Side-chain replacements in a minibinder against the thiol-disulfide oxidoreductase ResA

The site studied on ResA from Candidatus Ornithobacterium hominis posed a problem of mixed chemistry. Tryptophan, cysteine, proline and leucine lay near charged side chains and exposed backbone groups, so a 69-residue minibinder had to cover nonpolar surface while accommodating polar neighbors. All structures and binding effects described here came from computational prediction, not from experiment.

Target sequence: MRKVFLFSLLLLFFSCGTKSEKIRLTKEDLNLVLTDLAGNHTNLADAYGEVIFLNYWASWCPPCRAEMPSVQQLYHHYKDQIKFVFISLEEPVEDSKNYLEQGGFSFPSHQVESVIPTKIKPASLPTTLIISKNGTVELKKGGARDWNQKDVYELLDSLIQKK

Starting binder sequence: SENELFRLKKRILSKEQRARITKMPIEEAKAEVLRIAKENGVSPEDAEIIWRHFLELIRLRQEYLGSDQ

This is the structural model for those sequences.
């Protein structure tokens, strides 16, 4: 007598339709109070509906410093078409201000004035999110890259053209 | 709410204290945050939440710098 088992195939249906779903943020998921280097308050949620380039950095972060020339180039190209939000996570804020001024970087920077919402919280520096007009996270990059690259320009141009 | 505790953290700890704390060794930083919170009448439970806000920043910084590196 041999146990012919019922091998239920362990059907790990790693699902039909396993296309990884991109995270879609709501306006509340962007509820983050910021101050700029002049002391003006804003809320990241006010940028909901625009294409957003969100970058977390600090002046003591060598890979953050390494990517800044390419970030500056991207900022110059797109500053009138998408919303750039640079958030420095360092104390004191003067270190961020001094680094940008001494390096000749023209993009604005902010400090957080409230808890960073979980869905946009960085796990490392730098962290960059590119968020579409409908709140979809189209790219999340941990660590530095060269942002002055064709794939980035094509992505941003595509997101700007979408309604 | 956590946002109220974030604001409380900034009220009870000066900018200079926060800058110093983010650069301290973790065990000393924790002791300092909990001491200042207690001196300001902050409950032990809320003080732990404030401490976690600092710990997140300290861990990010230590990845690249530090006496802990």
């Amino acid at each position: 007598m041999r146990k012919v088992f019922l091998f239920s195939l362990l059907l790990l249906f790693f699902s039909c339709g396993t296309k990884s779903e991109k995270i879609r943020l709501t306006k509340e998921d962007l509820n983050l109070v910021l101050t700029d280097l002049a002391g003006n308050h804003t809320n990241l949620a006010d940028a909901y509906g625009e294409v957003i380039f969100l970058n977390y950095w600090a002046s003591w972060c060598p890979p953050c410093r390494a990517e800044m020339p390419s970030v500056q180039q991207l900022y110059h190209h797109y500053k009138d078409q998408i919303k750039f939000v640079f958030i420095s996570l360092e104390e004191p804020v003067e270190d961020s201000k001094n680094y940008l001024e001494q390096g000749g970087f023209s993009f604005p920077s902010h400090q957080v004035e409230s808890v960073i919402p979980t869905k946009i919280k960085p796990a490392s520096l730098p962290t960059t999110l590119i968020i579409s007009k409908n709140g979809t996270v189209e790219l999340k990059k941990g660590g530095a890259r060269d942002w002055n690259q064709k794939d980035v320009y094509e992505l941003l141009d595509s997101l700007i053209q979408k309604k | 709410s956590e946002n109220e505790l974030f604001r409380l953290k900034k009220r009870i700890l000066s900018k200079e204290q926060r800058a110093r704390i983010t650069k301290m060794p973790i065990e000393e930083a924790k002791a300092e945050v909990l001491r200042i919170a207690k001196e300001n009448g902050v409950s032990p439970e809320d003080a732990e939440i404030i401490w976690r806000h600092f710990l997140e920043l300290i861990r990010l910084r230590q990845e690249y710098l530090g006496s802990d590196q």

Initially, the binder's first helix lay along target residues Val112 to Val115, its second faced target Glu91 and Glu94, and its fourth reached the target's Trp60 to Pro63 segment and Lys121 to Leu125 loop. Each design was made from, and compared with, the best sequence so far, termed the template.

The first design, Y64H/L65V, was predicted to improve binding and became the template. In the fourth helix, His64 reproduced the tyrosine's packing against target Trp60, Cys61, Pro62, Pro63 and Leu125, along with its hydrogen bond to the Leu125 backbone. In the adjoining loop, Val65 gave up the leucine's marginal contact with target Trp60. No new contact explained the gain, and neither replacement could be credited alone.

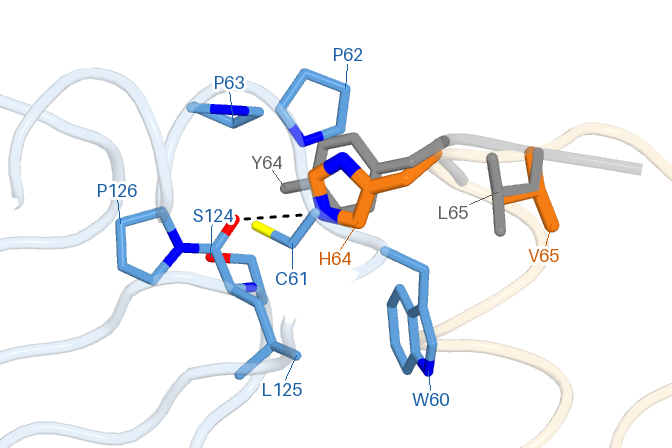
Y64H/L65V near target Trp60 to Pro63 and Ser124 to Pro126, with old side chains in gray, new ones in orange and target residues in blue. The close-ups each come from a single predicted structure, whose polar contacts are dashed; only those that persist from model to model count as bonds in the text.

R61E/V65D was predicted to impair binding severely. Glu61, in the fourth helix, still lay against target Trp60 as the arginine had, and Asp65, like valine, made no lasting contact. Binder His64, however, lost both its packing on target Pro63 and its hydrogen bond to target Leu125. Two new carboxylates nearby may have unsettled this end of the helix.

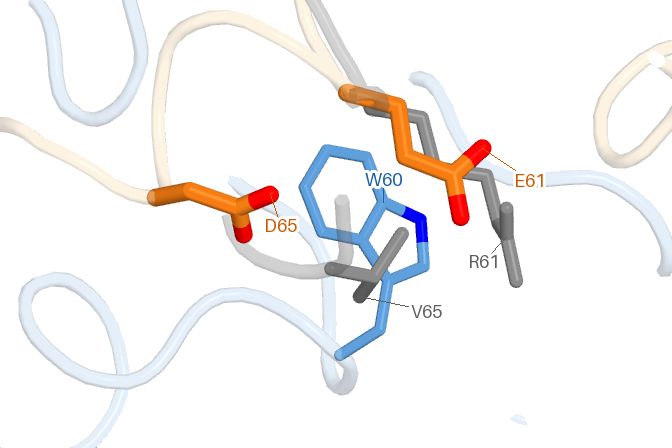
R61E/V65D beside target Trp60.

With N3Y/F6N, in the first helix, the binder was predicted to bind worse. Asn3 had hydrogen-bonded to the backbone of target Val115, whereas Tyr3 rested on target His41. Phe6 had covered target Val112 to Val115, but the smaller, polar Asn6 touched and hydrogen-bonded to Glu113 only. The binder shifted, and Lys10 traded its hydrogen bond to target Val112 for one to Gln111. The new contacts apparently did not compensate for the lost aromatic cover and backbone bonds.

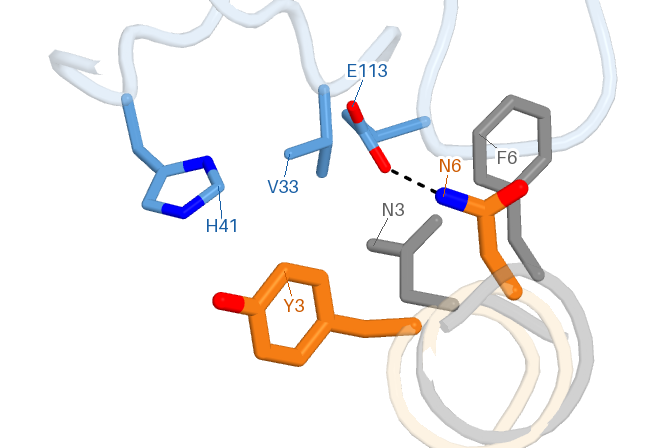
N3Y/F6N with target Val33, His41 and Glu113, the old binder superimposed on the new pose.

The single replacement V65E was predicted to impair binding. Neither side chain at this loop position contacted the target consistently, although binder Ala19 lost its packing on target Glu91. Together with the aspartate design, this suggested that negative charge was unwelcome at position 65, for reasons the contacts left unclear.

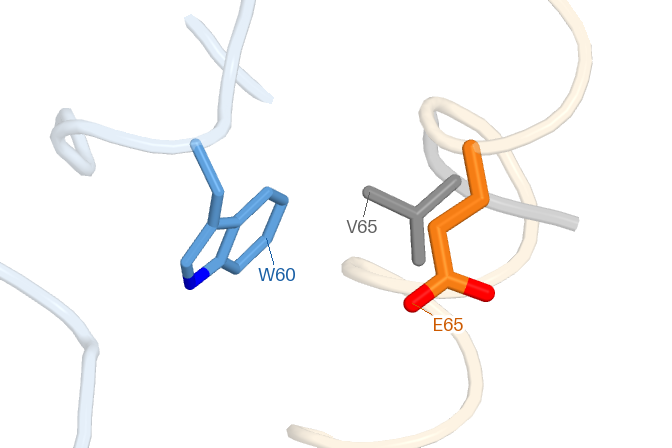
V65E near target Trp60.

L57A was also predicted to bind worse. Leu57, in the fourth helix, had only grazed target Leu89, and alanine lost even that. The leucine may have helped to exclude water or to support the binder's own fold.

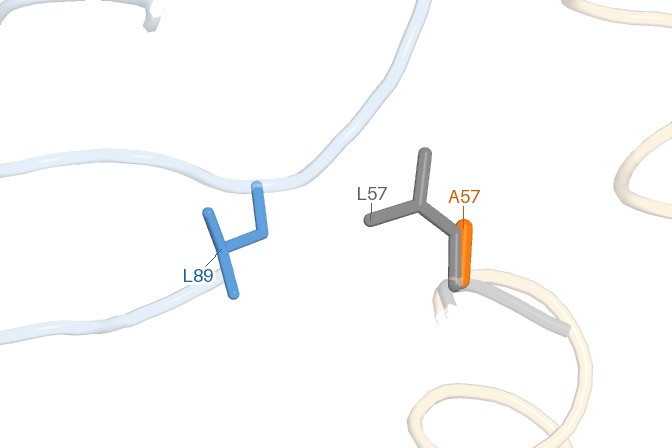
L57A opposite target Leu89.

For A19Q/H64T, the prediction was again impaired binding. In the second helix, Gln19 exchanged alanine's contact with target Glu91 for packing on Pro92 and a hydrogen bond to Asp95. Thr64 kept the bond to target Leu125 but, lacking a ring, no longer reached target Pro62 and Pro63. The first helix also lost its hydrogen bonds to the backbone of target Val112 and Val115. Either replacement could have been responsible.

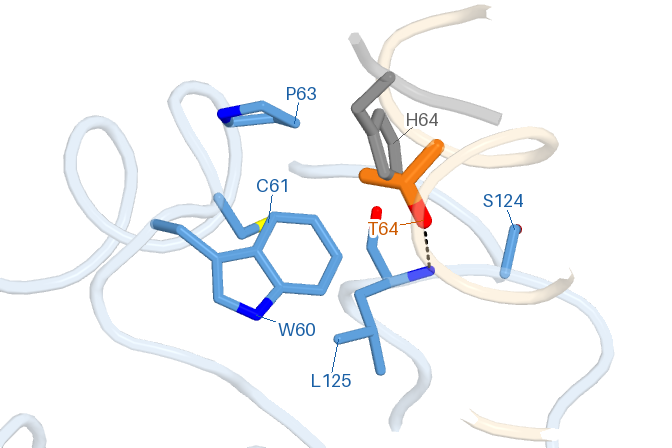
H64T with target Trp60, Cys61, Pro63, Ser124 and Leu125, the old binder superimposed on the new pose.

R61W/V65M was predicted to leave binding essentially unchanged, and the template was kept. The new tryptophan packed against target Trp60 as arginine had, Met65 brushed the same residue, and binder Leu60 gained contact with target Leu125. An indole plausibly substituted for the flat guanidinium group as a partner for the target's ring.

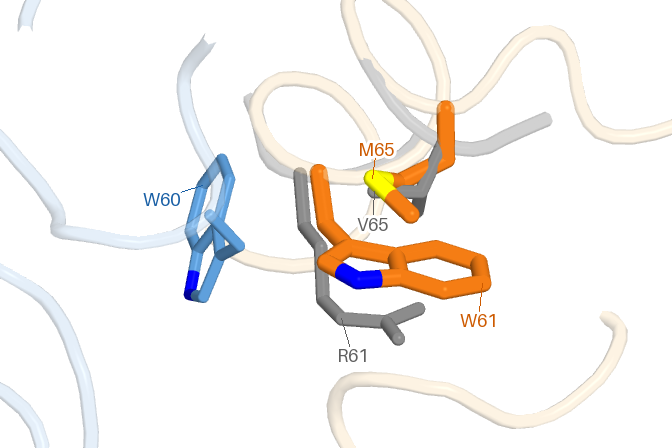
R61W/V65M beside target Trp60.

L60F/H64Y was likewise predicted to bind about as well as the template and was not adopted. Leu60, in the fourth helix, had rested on target Ser124, while Phe60 spread over target Leu89 and Pro122 to Leu125. Tyr64 retained histidine's contacts except for packing on Leu125. The broader footprint at position 60 brought no net advantage in this pairing.

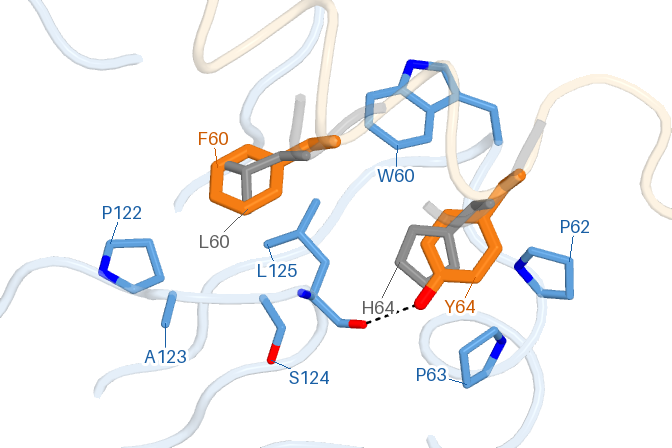
L60F/H64Y with target Trp60, Pro62, Pro63 and Pro122 to Leu125.

L13M/S67P was predicted to bind better, and both replacements were carried forward. These loop positions had no persistent target contact before or after, so the contacts offered no explanation. Proline may have restrained the binder's tail, but its effect was not separated from that of methionine.

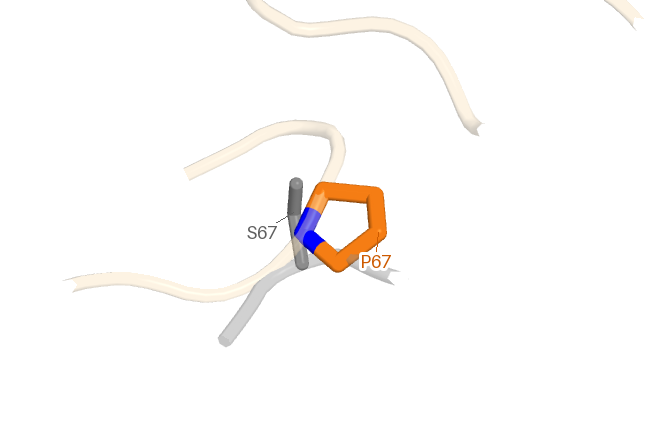
S67P, with no target residue close enough to be drawn.

L60A was predicted to impair binding greatly. Alanine lost the leucine's packing on target Ser124 and made only a faint contact with target Trp60. A methyl group was presumably too small to fill the space between the helix and the target loop.

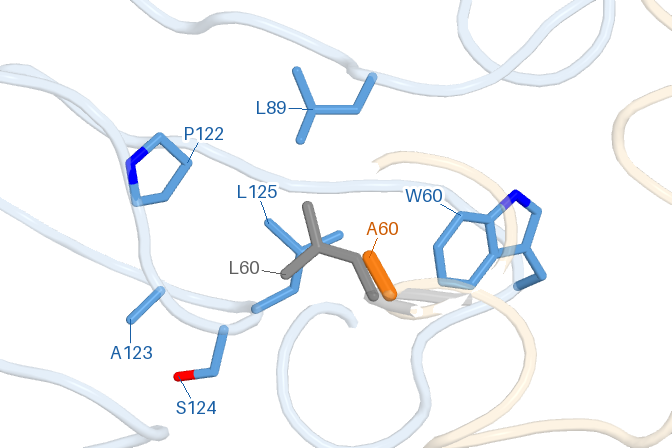
L60A with target Trp60, Leu89 and Pro122 to Leu125.

The design A19R/R61Q was predicted to bind much worse. Arg19 left target Glu91 to pack on Pro92 and form a salt bridge with Asp95, while Gln61 stayed against target Trp60. The binder moved, losing its hydrogen bonds to target Val112 and Val115 and the packing of His64 on target Trp60. As with glutamine, a long side chain at position 19 may have displaced the first helix, though neither was tested alone.

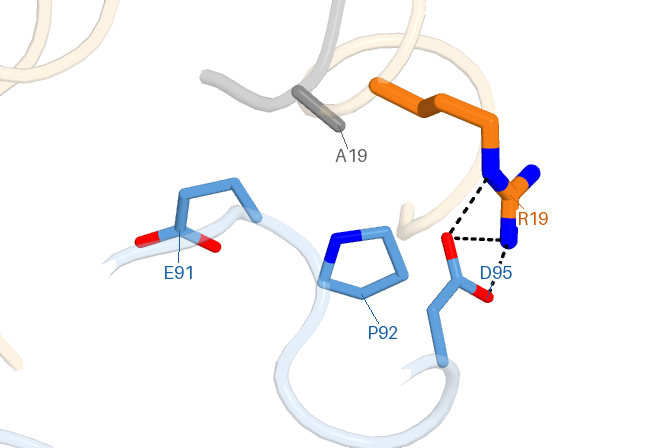
A19R with target Glu91, Pro92 and Asp95.

H53L was predicted to improve binding and gave the next template. Both histidine and leucine at this fourth-helix position made only glancing contact with target Val115, and binder Lys10 lost its hydrogen bond to target Val112. The contacts thus did not account for the gain, although leucine might have better suited the nonpolar valine or stabilized the helix.

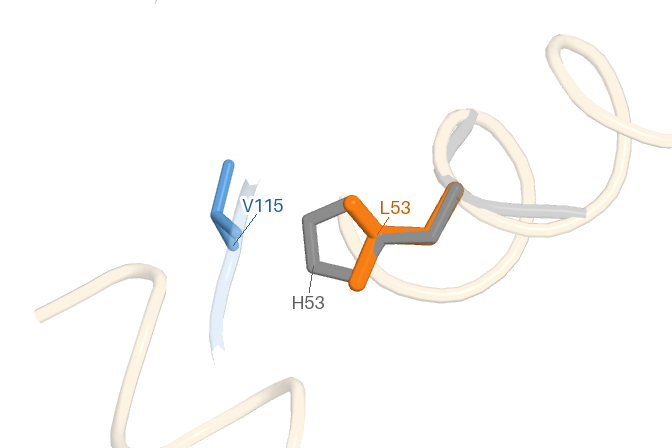
H53L near target Val115.

A large impairment of binding was predicted for K10R/E56P. Arg10 preserved the lysine's salt bridge with target Glu113 and restored the bond to the Val112 backbone. Pro56, however, abolished the glutamate's salt bridge with target Lys121. Because proline also lacks the amide hydrogen needed within a helix, it was the likelier cause, though it was not isolated.

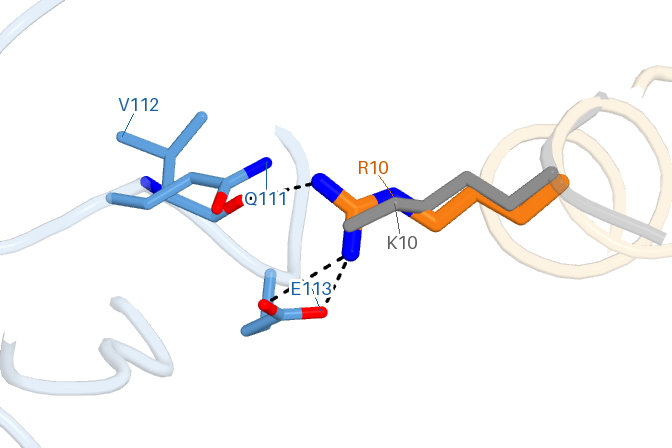
K10R with target Gln111, Val112 and Glu113.

H64G was predicted to bind worse. Glycine gave up the histidine's packing across target Trp60 to Pro63 and the hydrogen bond to Leu125, retaining only slight contact with target Ser124 and Leu125 as the binder shifted. The ring thus appeared to help seat the fourth helix.

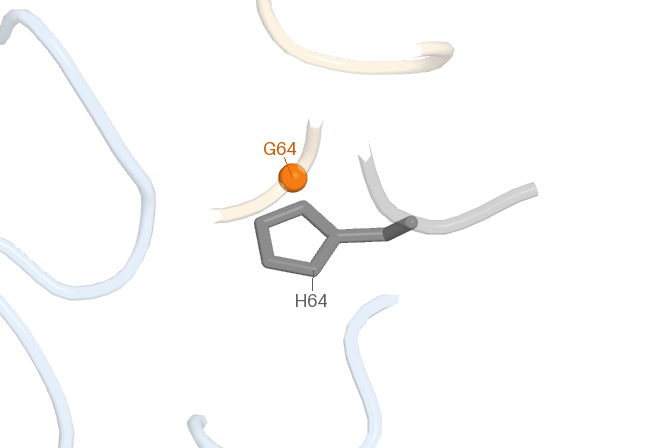
H64G, with the old binder superimposed on the new pose and no target residue close enough to be drawn.

K15R/L60F was predicted to impair binding sharply. Arg15, in the second helix, kept the lysine's salt bridge with target Glu94. Phe60 again extended beyond target Ser124 to Leu89 and the surrounding loop, but His64 lost its hydrogen bond to target Leu125. Phenylalanine had been tolerated alongside Tyr64, so it may have fitted less well beside histidine, although Arg15 could also have contributed.

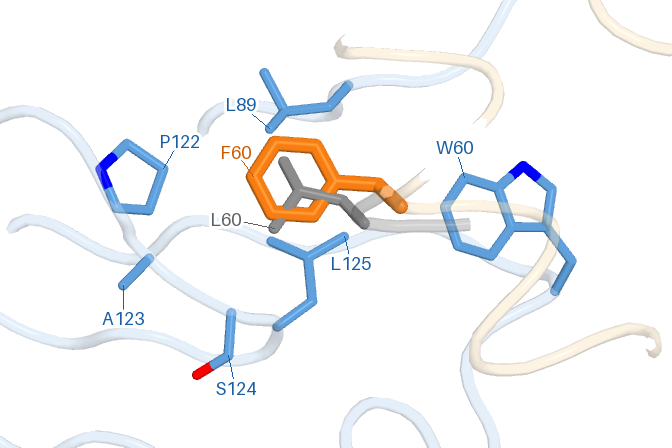
L60F with target Trp60, Leu89 and Pro122 to Leu125.

On its own, R61L was predicted to bind far worse. Leucine kept the arginine's contact with target Trp60 and added Leu89 and Glu90, while binder Leu60 gained target Pro122. More contact was evidently insufficient. Of the residues tried at position 61, only arginine and tryptophan occurred in designs without a large predicted loss, suggesting that target Trp60 preferred a large, flat partner.

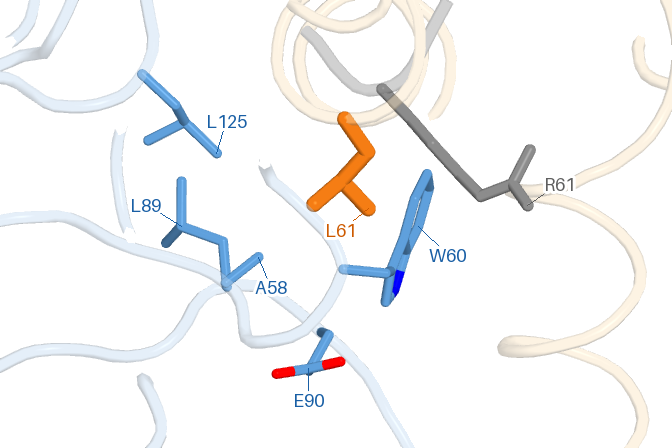
R61L with target Ala58, Trp60, Leu89, Glu90 and Leu125.

The best design overall carried L13M/H53L/Y64H/L65V/S67P. It had a confidently modelled interface and was predicted to bind far better than the starting binder.

Final binder sequence: SENELFRLKKRIMSKEQRARITKMPIEEAKAEVLRIAKENGVSPEDAEIIWRLFLELIRLRQEHVGPDQ

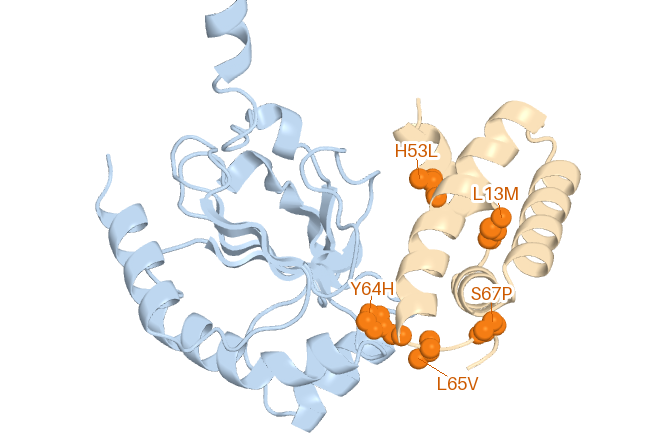
The final complex, with the target in pale blue, the binder in pale orange and side chains differing from the start as orange spheres.

Taken together, the predictions favored a fourth helix with a histidine or tyrosine ring at position 64, covering target Trp60 to Pro63 and hydrogen-bonding to the Leu125 backbone. They also favored a large, flat side chain at 61 against target Trp60, leucine at 60 against target Ser124, and leucines at the peripheral positions 53 and 57. With less certainty, because these were changed only in pairs, they supported Asn3 and Phe6 along target Val112 to Val115 and a small residue at 19. The best design kept salt bridges from binder Lys10, Lys15, Arg18 and Glu56 to target Glu113, Glu94, Glu91 and Lys121, respectively. The predictions argued against truncating positions 57, 60 or 64, leucine at 61, acidic residues at 65 and, probably, proline at 56.